Client: My target is a CCD97-like C-terminal domain-containing protein from Mesangiospermae: MDATSSVSMESIMERLSHLENLYFPRAQQPSALLPSQRKSILRDLYSRNVPVFLERYGSLLTLEELKEFDTLSDDYEINWHLNHLRSLINPTSEDLKSRSAKVKNRRRAFMDRLMFDGKFFSEESMRDREPYLHHEFVGKFQDQSGRQMSRPGERWSETLLRRAEEAELVEKIRREQQRLGVDEREWVGNERQEEEQEEEEEEEEEEEEDDDEDGKQVNNDKGSLVNERSMGGTSLSAEEMQDRMEQFTHVMQQKFLAGEDDEHFNYSSIDDDVTLDDHWMREATYDAEEKYFADV

The starting minibinder is: MEEFLRRFFEEALSSGDDDDPFFNDMIIRYYMQFRRIEYRFRWDLENGDGDGDELEREFERELAELASRLFRFLRKFREYRRRRR

Predicted structure:
């Protein structure tokens, strides 16, 4: 009277047939309304194609129920499914590291697609997500004169919208500069204060020259004061600007891979997308070939 | 193409160990890629809203791409073994 706890394939089919929302292909749904009908479909699938049965329903099986498939483990595909399913239920530390690696690899595969699309990682899009980082790597070395002026072909309402959007970005940058303890004189938008200080220094210098009173000509001797207030930020070459942009892009790529763009991107849509693993299966296969044949 | 690959993998996997464990491992890797293509196609046929002719064309394209990679591997492996003899 003590052998009543064993799991059998029939008990598995019986339990699955009574589950709510059990998946059935659309063609079978009209004939899968009753538990007895569902059980018949499940039994038929098991008899014809155990690998497909495990792919569809294996995640619903317990460790005890998975043991009933061990007699079939000589089949490489069935054994693969059983090992995979067991690792989902009782992951080892190696399994957990593998899971984290899979998520990161799925993100890399999708990021490559986003890079080719050219929208999510455009300079404008990255700036909108991280205005301060853009400012630090790129924006403070760019020409800012055009941000305030009407552009050719731009309507008045478009100019106002653009200026409002830029003011919002400036405010985000200033908040981050404040949080990081940046000197207020270097905050974006404080250029007027620096310009006023430079003008005061020039006035003091001119007053000292007036004490000479020897009638020096005012022509070009003082004109050299006009243009030398700007400093090295405008001296970056095209190569240096490209390098700065690449550094910014790399930082933004690392933020994406780390999952830090969740305000702008739904990671659950890709972290669970097994089709992104196809890329890595192909790459891992190619890498193994290259390694093996390289030793020749 | 599907019938050729299926027969190839049935023979390769059922014959057991080859004389090179690396070859057996690579065959399993290509087989799993083949099965994922099949599972995706079957899923789309059974549950998708797609045109069946379009789904079959995509399936055949994916199989042709896999077969191309498999044949390249087999050719390299044969050359590798000849050089080591």
């Amino acid at each position: 009277m003590d052998a009543t706890s064993s799991v059998s394939m029939e008990s598995i089919m019986e339990r699955l047939s009574h589950l709510e929302n059990l998946y059935f292909p659309r063609a079978q749904q009209p004939s899968a309304l009753l538990p007895s009908q569902r059980k018949s479909i499940l039994r038929d699938l098991y008899s014809r194609n155990v690998p497909v049965f495990l792919e569809r329903y294996g995640s619903l099986l317990t460790l005890e129920e998975l043991k009933e498939f061990d007699t079939l483990s000589d089949d490489y595909e069935i054994n693969w499914h059983l090992n995979h399913l067991r690792s989902l239920i009782n992951p080892t530390s190696e399994d957990l590291k593998s899971r984290s690696a899979k998520v990161k690899n799925r993100r890399r595969a999708f990021m490559d697609r986003l890079m080719f699309d050219g929208k999510f990682f455009s300079e404008e899009s990255m700036r909108d997500r991280e205005p301060y980082l853009h400012h630090e790597f790129v924006g403070k070395f760019q020409d800012q004169s055009g941000r305030q002026m009407s552009r050719p072909g731009e309507r008045w309402s478009e100019t106002l919208l653009r200026r409002a959007e830029e003011a919002e970005l400036v405010e985000k940058i200033r908040r981050e500069q404040q949080r990081l303890g940046v000197d207020e004189r270097e905050w974006v938008g404080n250029e007027r204060q620096e310009e006023e200080q430079e003008e005061e220094e020039e006035e003091e210098e001119e007053e000292e020259e007036d004490d000479d009173e020897d009638g020096k000509q005012v022509n070009n001797d003082k004109g050299s004061l006009v243009n030398e207030r700007s400093m090295g930020g405008t001296s970056l070459s095209a190569e240096e600007m490209q390098d700065r942009m690449e550094q910014f892009t790399h930082v933004m790529q690392q933020k994406f891979l780390a999952g830090e763009d969740d305000e702008h991107f739904n990671y659950s849509s890709i972290d669970d997308d097994v089709t992104l693993d196809d890329h890595w299966m192909r790459e891992a296969t190619y890498d193994a070939e290259e390694k093996y044949f390289a030793d020749v | 193409m599907e019938e050729f690959l299926r027969r190839f993998f049935e023979e390769a996997l059922s014959s057991g160990d080859d004389d090179d464990p690396f070859f057996n491992d690579m065959i399993i890797r290509y087989y799993m890629q083949f099965r994922r293509i099949e599972y995706r196609f079957r899923w789309d046929l059974e549950n998708g809203d797609g045109d069946g002719d379009e789904l079959e064309r995509e399936f055949e394209r994916e199989l042709a791409e896999l077969a191309s990679r498999l044949f390249r591997f087999l050719r390299k492996f044969r050359e590798y073994r000849r050089r080591r003899r």

How does it sit?

Consultant: Every structure and outcome here is predicted, and none is measured. Binder helix 2 runs from target Tyr292 past Asp278 and Glu77 to Tyr23, while helix 3 rests on target Phe293.

Client: In helix 2, binder Arg35 forms a salt bridge with target Glu77, and binder Trp43 rests on target Tyr23. Should we expect R35Y with W43F to help?

Consultant: No, expect a decline. No reliable pose emerges, so losing the salt bridge is only a possible cause.

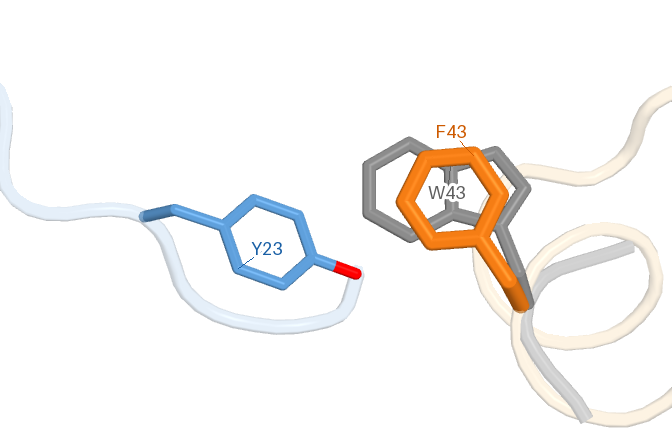
W43F overlaid on the earlier pose by target Tyr23, with the old side chain gray, the new orange and target residues blue. Each close-up shows one of several predicted models, with close polar atoms joined by dashes; some don't hold up in repeat predictions, and the text doesn't count them.

Client: Binder Phe22 in helix 2 touches target Ala288 and Tyr292; Tyr80 in helix 3 touches target Tyr292, Phe293 and Val296. Would F22Y with Y80R be preferred?

Consultant: No, the incumbent, our best design so far, is predicted to bind better. The variant's placement is uncertain; aromatic packing may suffer.

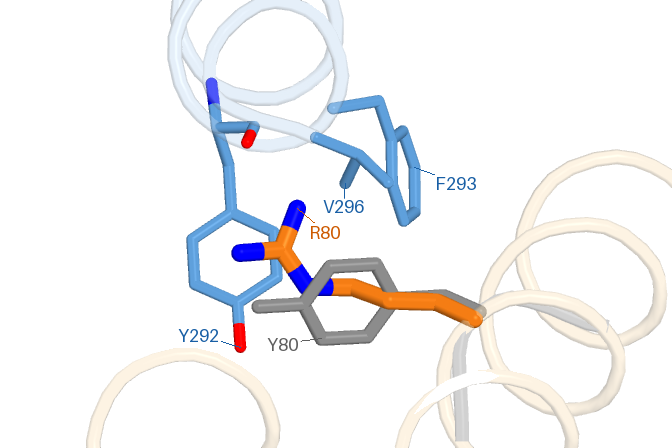
Y80R overlaid on the earlier pose by target Tyr292, Phe293 and Val296.

Client: Binder Arg29 in helix 2 hydrogen-bonds to target Ala284's backbone; Phe73 in helix 3 meets target Glu289 and Phe293. Would R29F with F73Y bind less well?

Consultant: Yes, far less well in the prediction. Without a dependable pose, contacts cannot explain why.

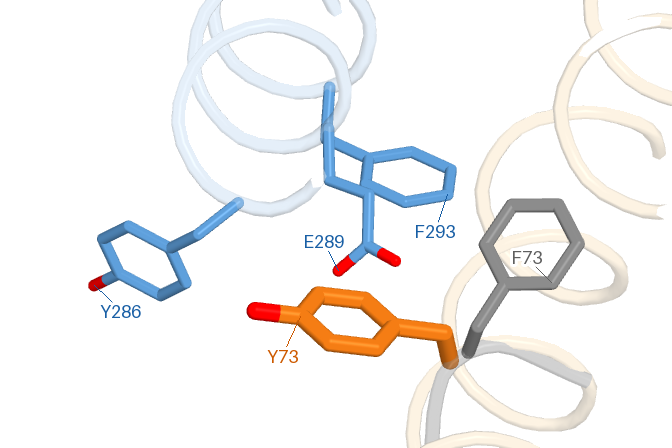
F73Y overlaid on the earlier pose by target Glu289 and Phe293.

Client: In helix 2, binder Ile28 touches target Tyr76, and binder Asn47 hydrogen-bonds to target Tyr23. Predict the consequence of I28R with N47D.

Consultant: Probably much stronger engagement, so both carry forward. Arginine still lies against target Tyr76. Aspartate keeps the hydrogen bond, nestles against target Tyr23 and Pro25, and bonds to target Arg26's backbone. That may anchor the helix end, though neither substitution is tested alone.

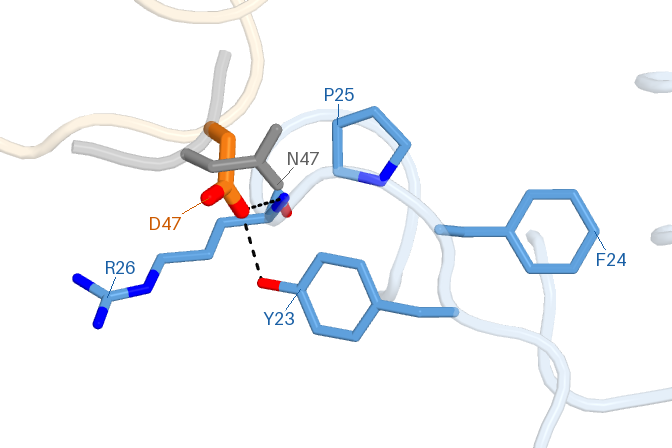
N47D beside target Tyr23, Pro25 and Arg26.

Client: In helix 2, binder Tyr30 touches target Thr285 and hydrogen-bonds to Glu289; binder Arg36 pairs with target Asp278 and contacts Val274 and Met281. Does Y30R with R36M improve complementarity?

Consultant: No, predicted binding worsens sharply. The new arginine pairs with target Glu289, while methionine meets target Trp80, Val274 and Thr275. Those contacts may not repay the lost Asp278 salt bridge.

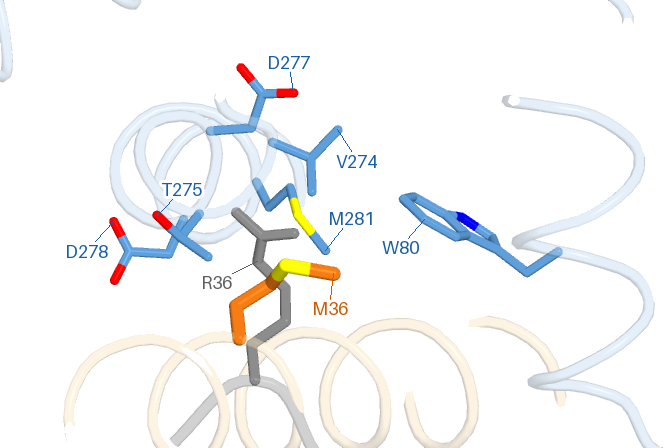
R36M beside target Trp80, Val274 and Asp278.

Client: Binder Arg40 in helix 2 also pairs with target Asp278, and binder Asp47 holds target Tyr23, Pro25 and Arg26. How would you categorise R40E with D47S?

Consultant: Strongly affinity-reducing, by prediction, with no trustworthy pose. Glutamate may repel target Asp278, and serine may loosen the helix end.

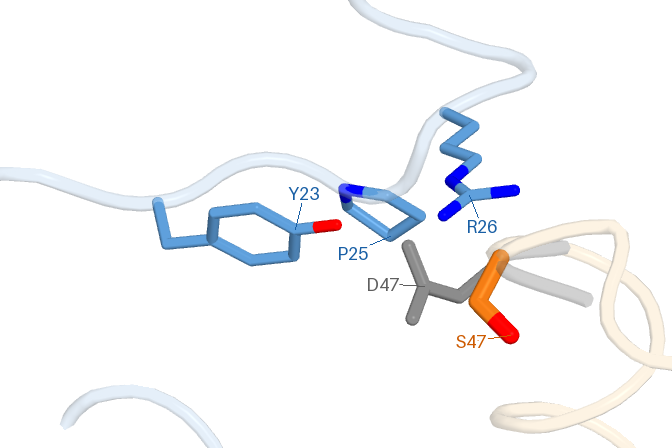
D47S overlaid on the earlier pose by target Tyr23, Pro25 and Arg26.

Client: Take that same Asp47, plus binder Lys76, which touches target Phe293 from helix 3. Should D47Y with K76R improve things?

Consultant: No, expect a steep decline. Arginine adds a salt bridge to target Glu290, but tyrosine finds no lasting contact, perhaps being too bulky for aspartate's site.

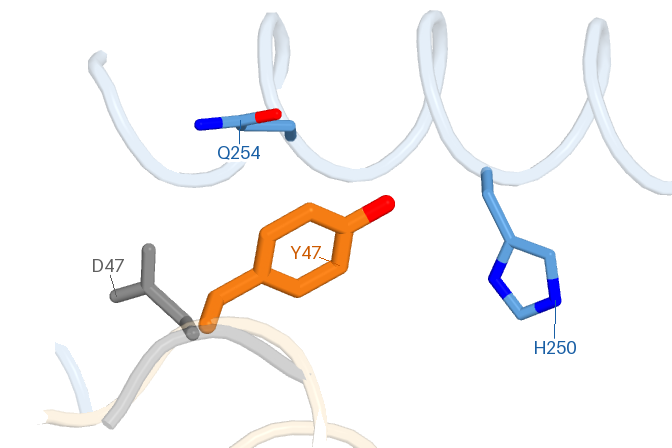
D47Y with target His250 and Gln254, the old binder overlaid on the new pose.

Client: Binder Tyr30 hydrogen-bonds to target Glu289, and its neighbour Tyr31 to target Glu77. Would Y30R with Y31F be preferred?

Consultant: Yes, it is predicted to bind better, and both join the incumbent. Arginine forms a salt bridge with target Glu289, and phenylalanine lies against target Tyr76 and Glu77. Either could help. Since Y30R is accommodated here, R36M looks the likelier cause of the earlier decline.

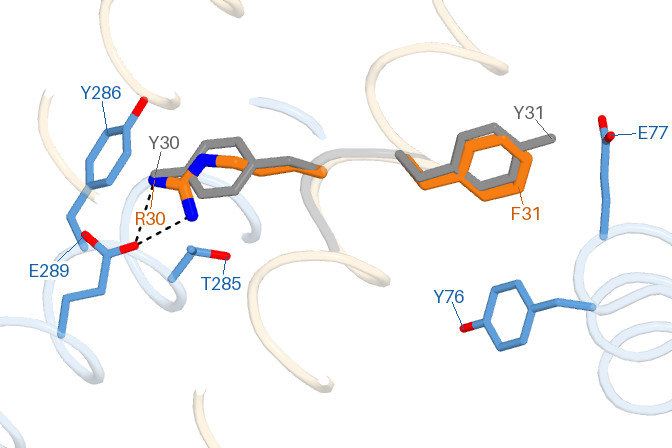
Y30R and Y31F beside target Tyr76, Glu77 and Glu289.

Client: Binder Phe22 now touches target Ala288, Glu289 and Tyr292; binder loop residue Asp49 pairs with target Arg26. Would F22Q with D49E bind less well?

Consultant: Yes, less well, as modelled. Glutamine keeps only target Tyr292, and glutamate merely grazes Arg26. Either loss could matter.

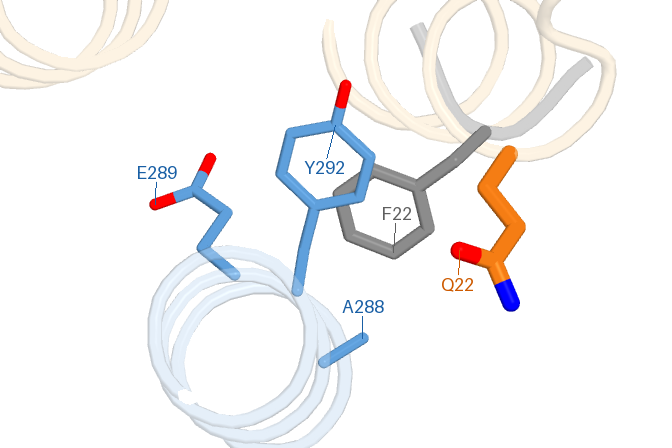
F22Q beside target Ala288, Glu289 and Tyr292.

Client: Next to that Phe22, binder Phe23 has no regular target contact. What do you predict for F22Q with F23Y?

Consultant: Probably much weaker engagement. Glutamine again keeps only target Tyr292, and tyrosine gains no steady partner. Distant binder Glu46 loses its backbone hydrogen bonds, suggesting the disturbance spreads.

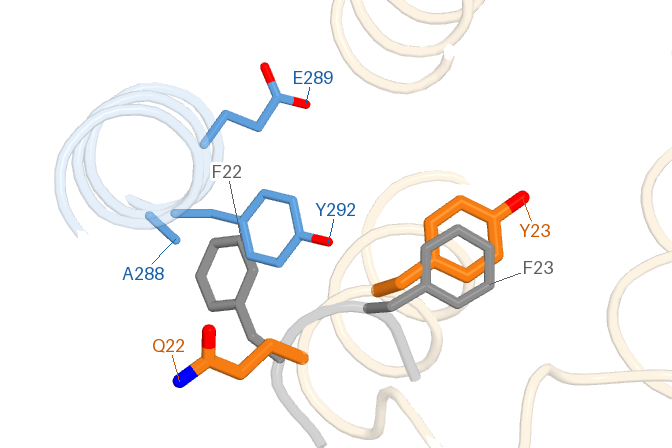
F22Q and F23Y with target Ala288, Glu289 and Tyr292.

Client: Binder Gln33 in helix 2 touches target Arg282, and binder Phe73 meets target Glu289 and Phe293. Does Q33W with F73K improve the fit?

Consultant: No, computed binding worsens greatly. Tryptophan reaches target Val274, Asp277, Asp278 and Met281, and lysine pairs with Glu289. But the binder shifts, and packing lost at its positions 22 and 73 may outweigh those gains.

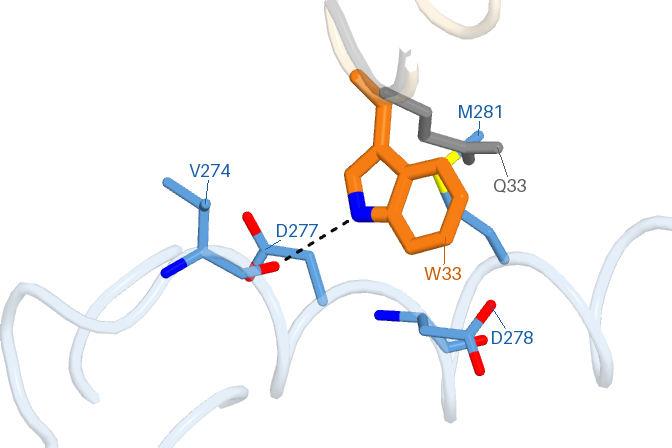
Q33W by target Val274, Asp278 and Met281, the old binder overlaid on the new pose.

Client: Binder Glu46, late in helix 2, pairs with target Arg56, touches Pro25 and makes backbone bonds with Arg26 and Ala27. Binder Arg83 in helix 3 has no steady partner. Categorise E46R with R83Y.

Consultant: Predicted to be strongly affinity-reducing. The pose is unresolved, but arginine at binder position 46 could repel target Arg56.

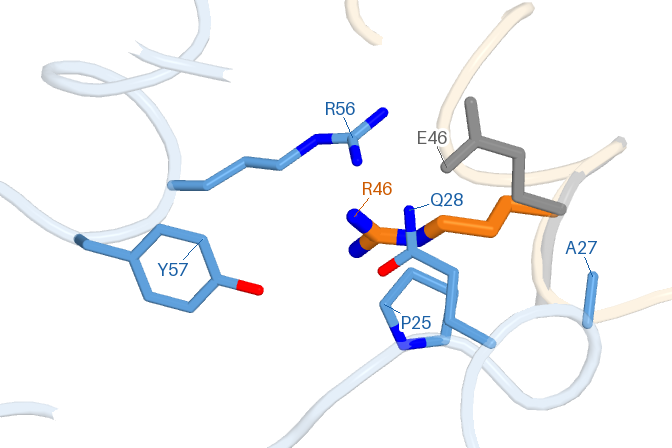
E46R overlaid on the earlier pose by target Pro25 and Arg56.

Client: Binder Phe22 shares target Tyr292 with helix 3's Phe77, which also touches target Phe293. Should we expect improvement from F22V with F77H?

Consultant: No, expect a large decline. Histidine keeps both partners and hydrogen-bonds to Tyr292, whereas valine loses target Ala288 and Glu289, plausibly through shorter reach.

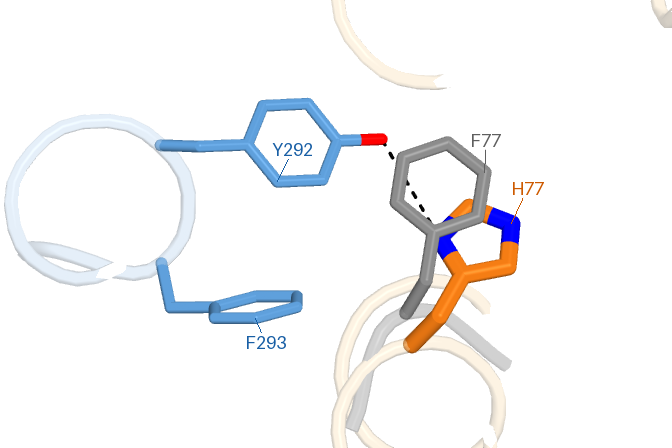
F77H beside target Tyr292 and Phe293.

Client: Binder Ile37 in helix 2 brushes target Arg282, while binder Phe73 covers target Glu289 and Phe293. Would I37E with F73N be preferred?

Consultant: No, the incumbent is expected to bind better. Glutamate has no stable contact, and asparagine only skims target Glu289. Losing the ring against Phe293 may be responsible.

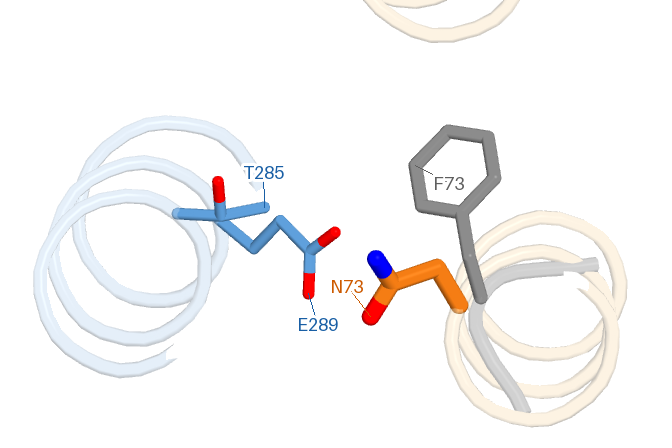
F73N by target Thr285 and Glu289, the old binder overlaid on the new pose.

Client: Binder Met26 in helix 2 touches target Glu289, as binder Phe73 does. Would M26H with F73K bind less well?

Consultant: Yes, far less well, by prediction. Neither replacement holds a contact, the pose moves, and the salt bridges to target Asp278 vanish. The original nonpolar side chains probably help seat the helices.

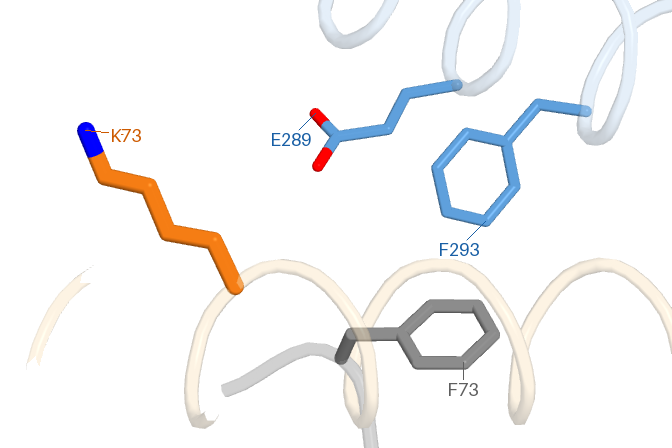
F73K with target Glu289 and Phe293.

Client: Binder Phe31 touches target Tyr76 and Glu77, and binder Glu46 grips target Arg56 and Pro25 through Ala27. Predict the effect of F31N with E46L.

Consultant: Probably much weaker engagement. No convincing pose appears; removing both a ring and a charge partner may explain it.

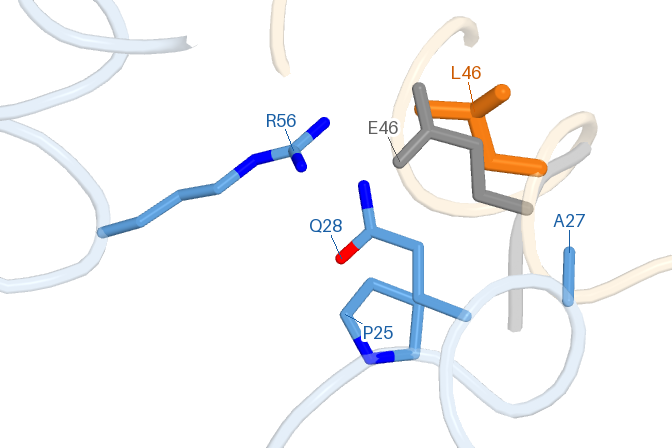
E46L overlaid on the earlier pose by target Pro25 and Arg56.

Client: Binder Tyr39 in helix 2 touches target Val52, Glu55 and His81, hydrogen-bonding to Glu77 and His81. Binder Phe22 spans target Ala288, Glu289 and Tyr292. Does F22M with Y39F improve complementarity?

Consultant: No, modelled binding worsens greatly. Methionine keeps only target Tyr292, and phenylalanine only Val52 and Glu55. The missing hydroxyl and reduced packing may both contribute.

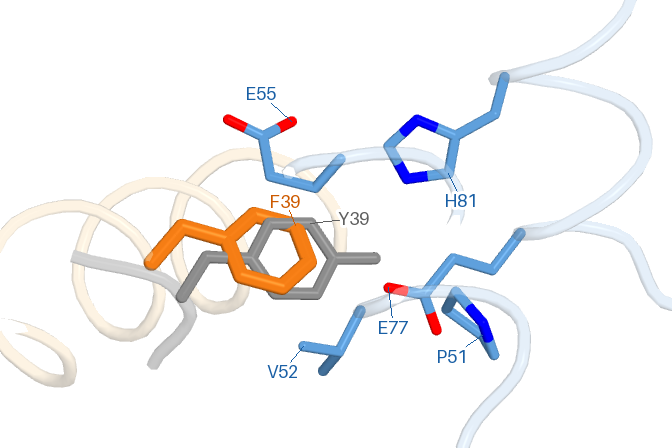
Y39F beside target Val52, Glu55, Glu77 and His81.

Client: Which design is best overall?

Consultant: The incumbent with I28R, Y30R, Y31F and N47D, predicted to bind far better than the start, in a confident pose: MEEFLRRFFEEALSSGDDDDPFFNDMIRRRFMQFRRIEYRFRWDLEDGDGDGDELEREFERELAELASRLFRFLRKFREYRRRRR

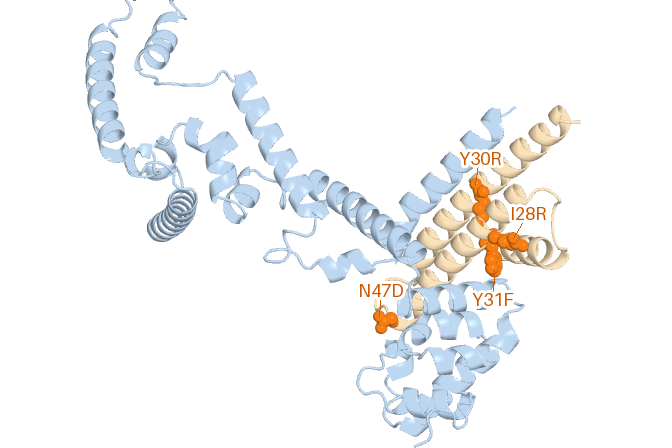
The final complex, with the target pale blue, the binder pale orange and substituted side chains as orange spheres.

Client: What does this target want from a binder?

Consultant: The predictions favor matched charges along helix 2: binder Arg30, Arg35, Arg36 and Arg40 facing target Glu289, Glu77 and Asp278, and binder Glu46 facing target Arg56. They favor a compact aspartate at binder position 47, beside target Tyr23 and Arg26, and retain binder Arg28 and Phe31 against target Tyr76.

They also favor aromatic rings at binder positions 22, 73, 77 and 80 around target Tyr292 and Phe293, and a hydrogen-bonding tyrosine at binder position 39. They disfavor reversing paired charges, or trading binder Phe22 and Phe73 for smaller or polar residues. Because the substitutions come in pairs, each single-position preference remains an inference.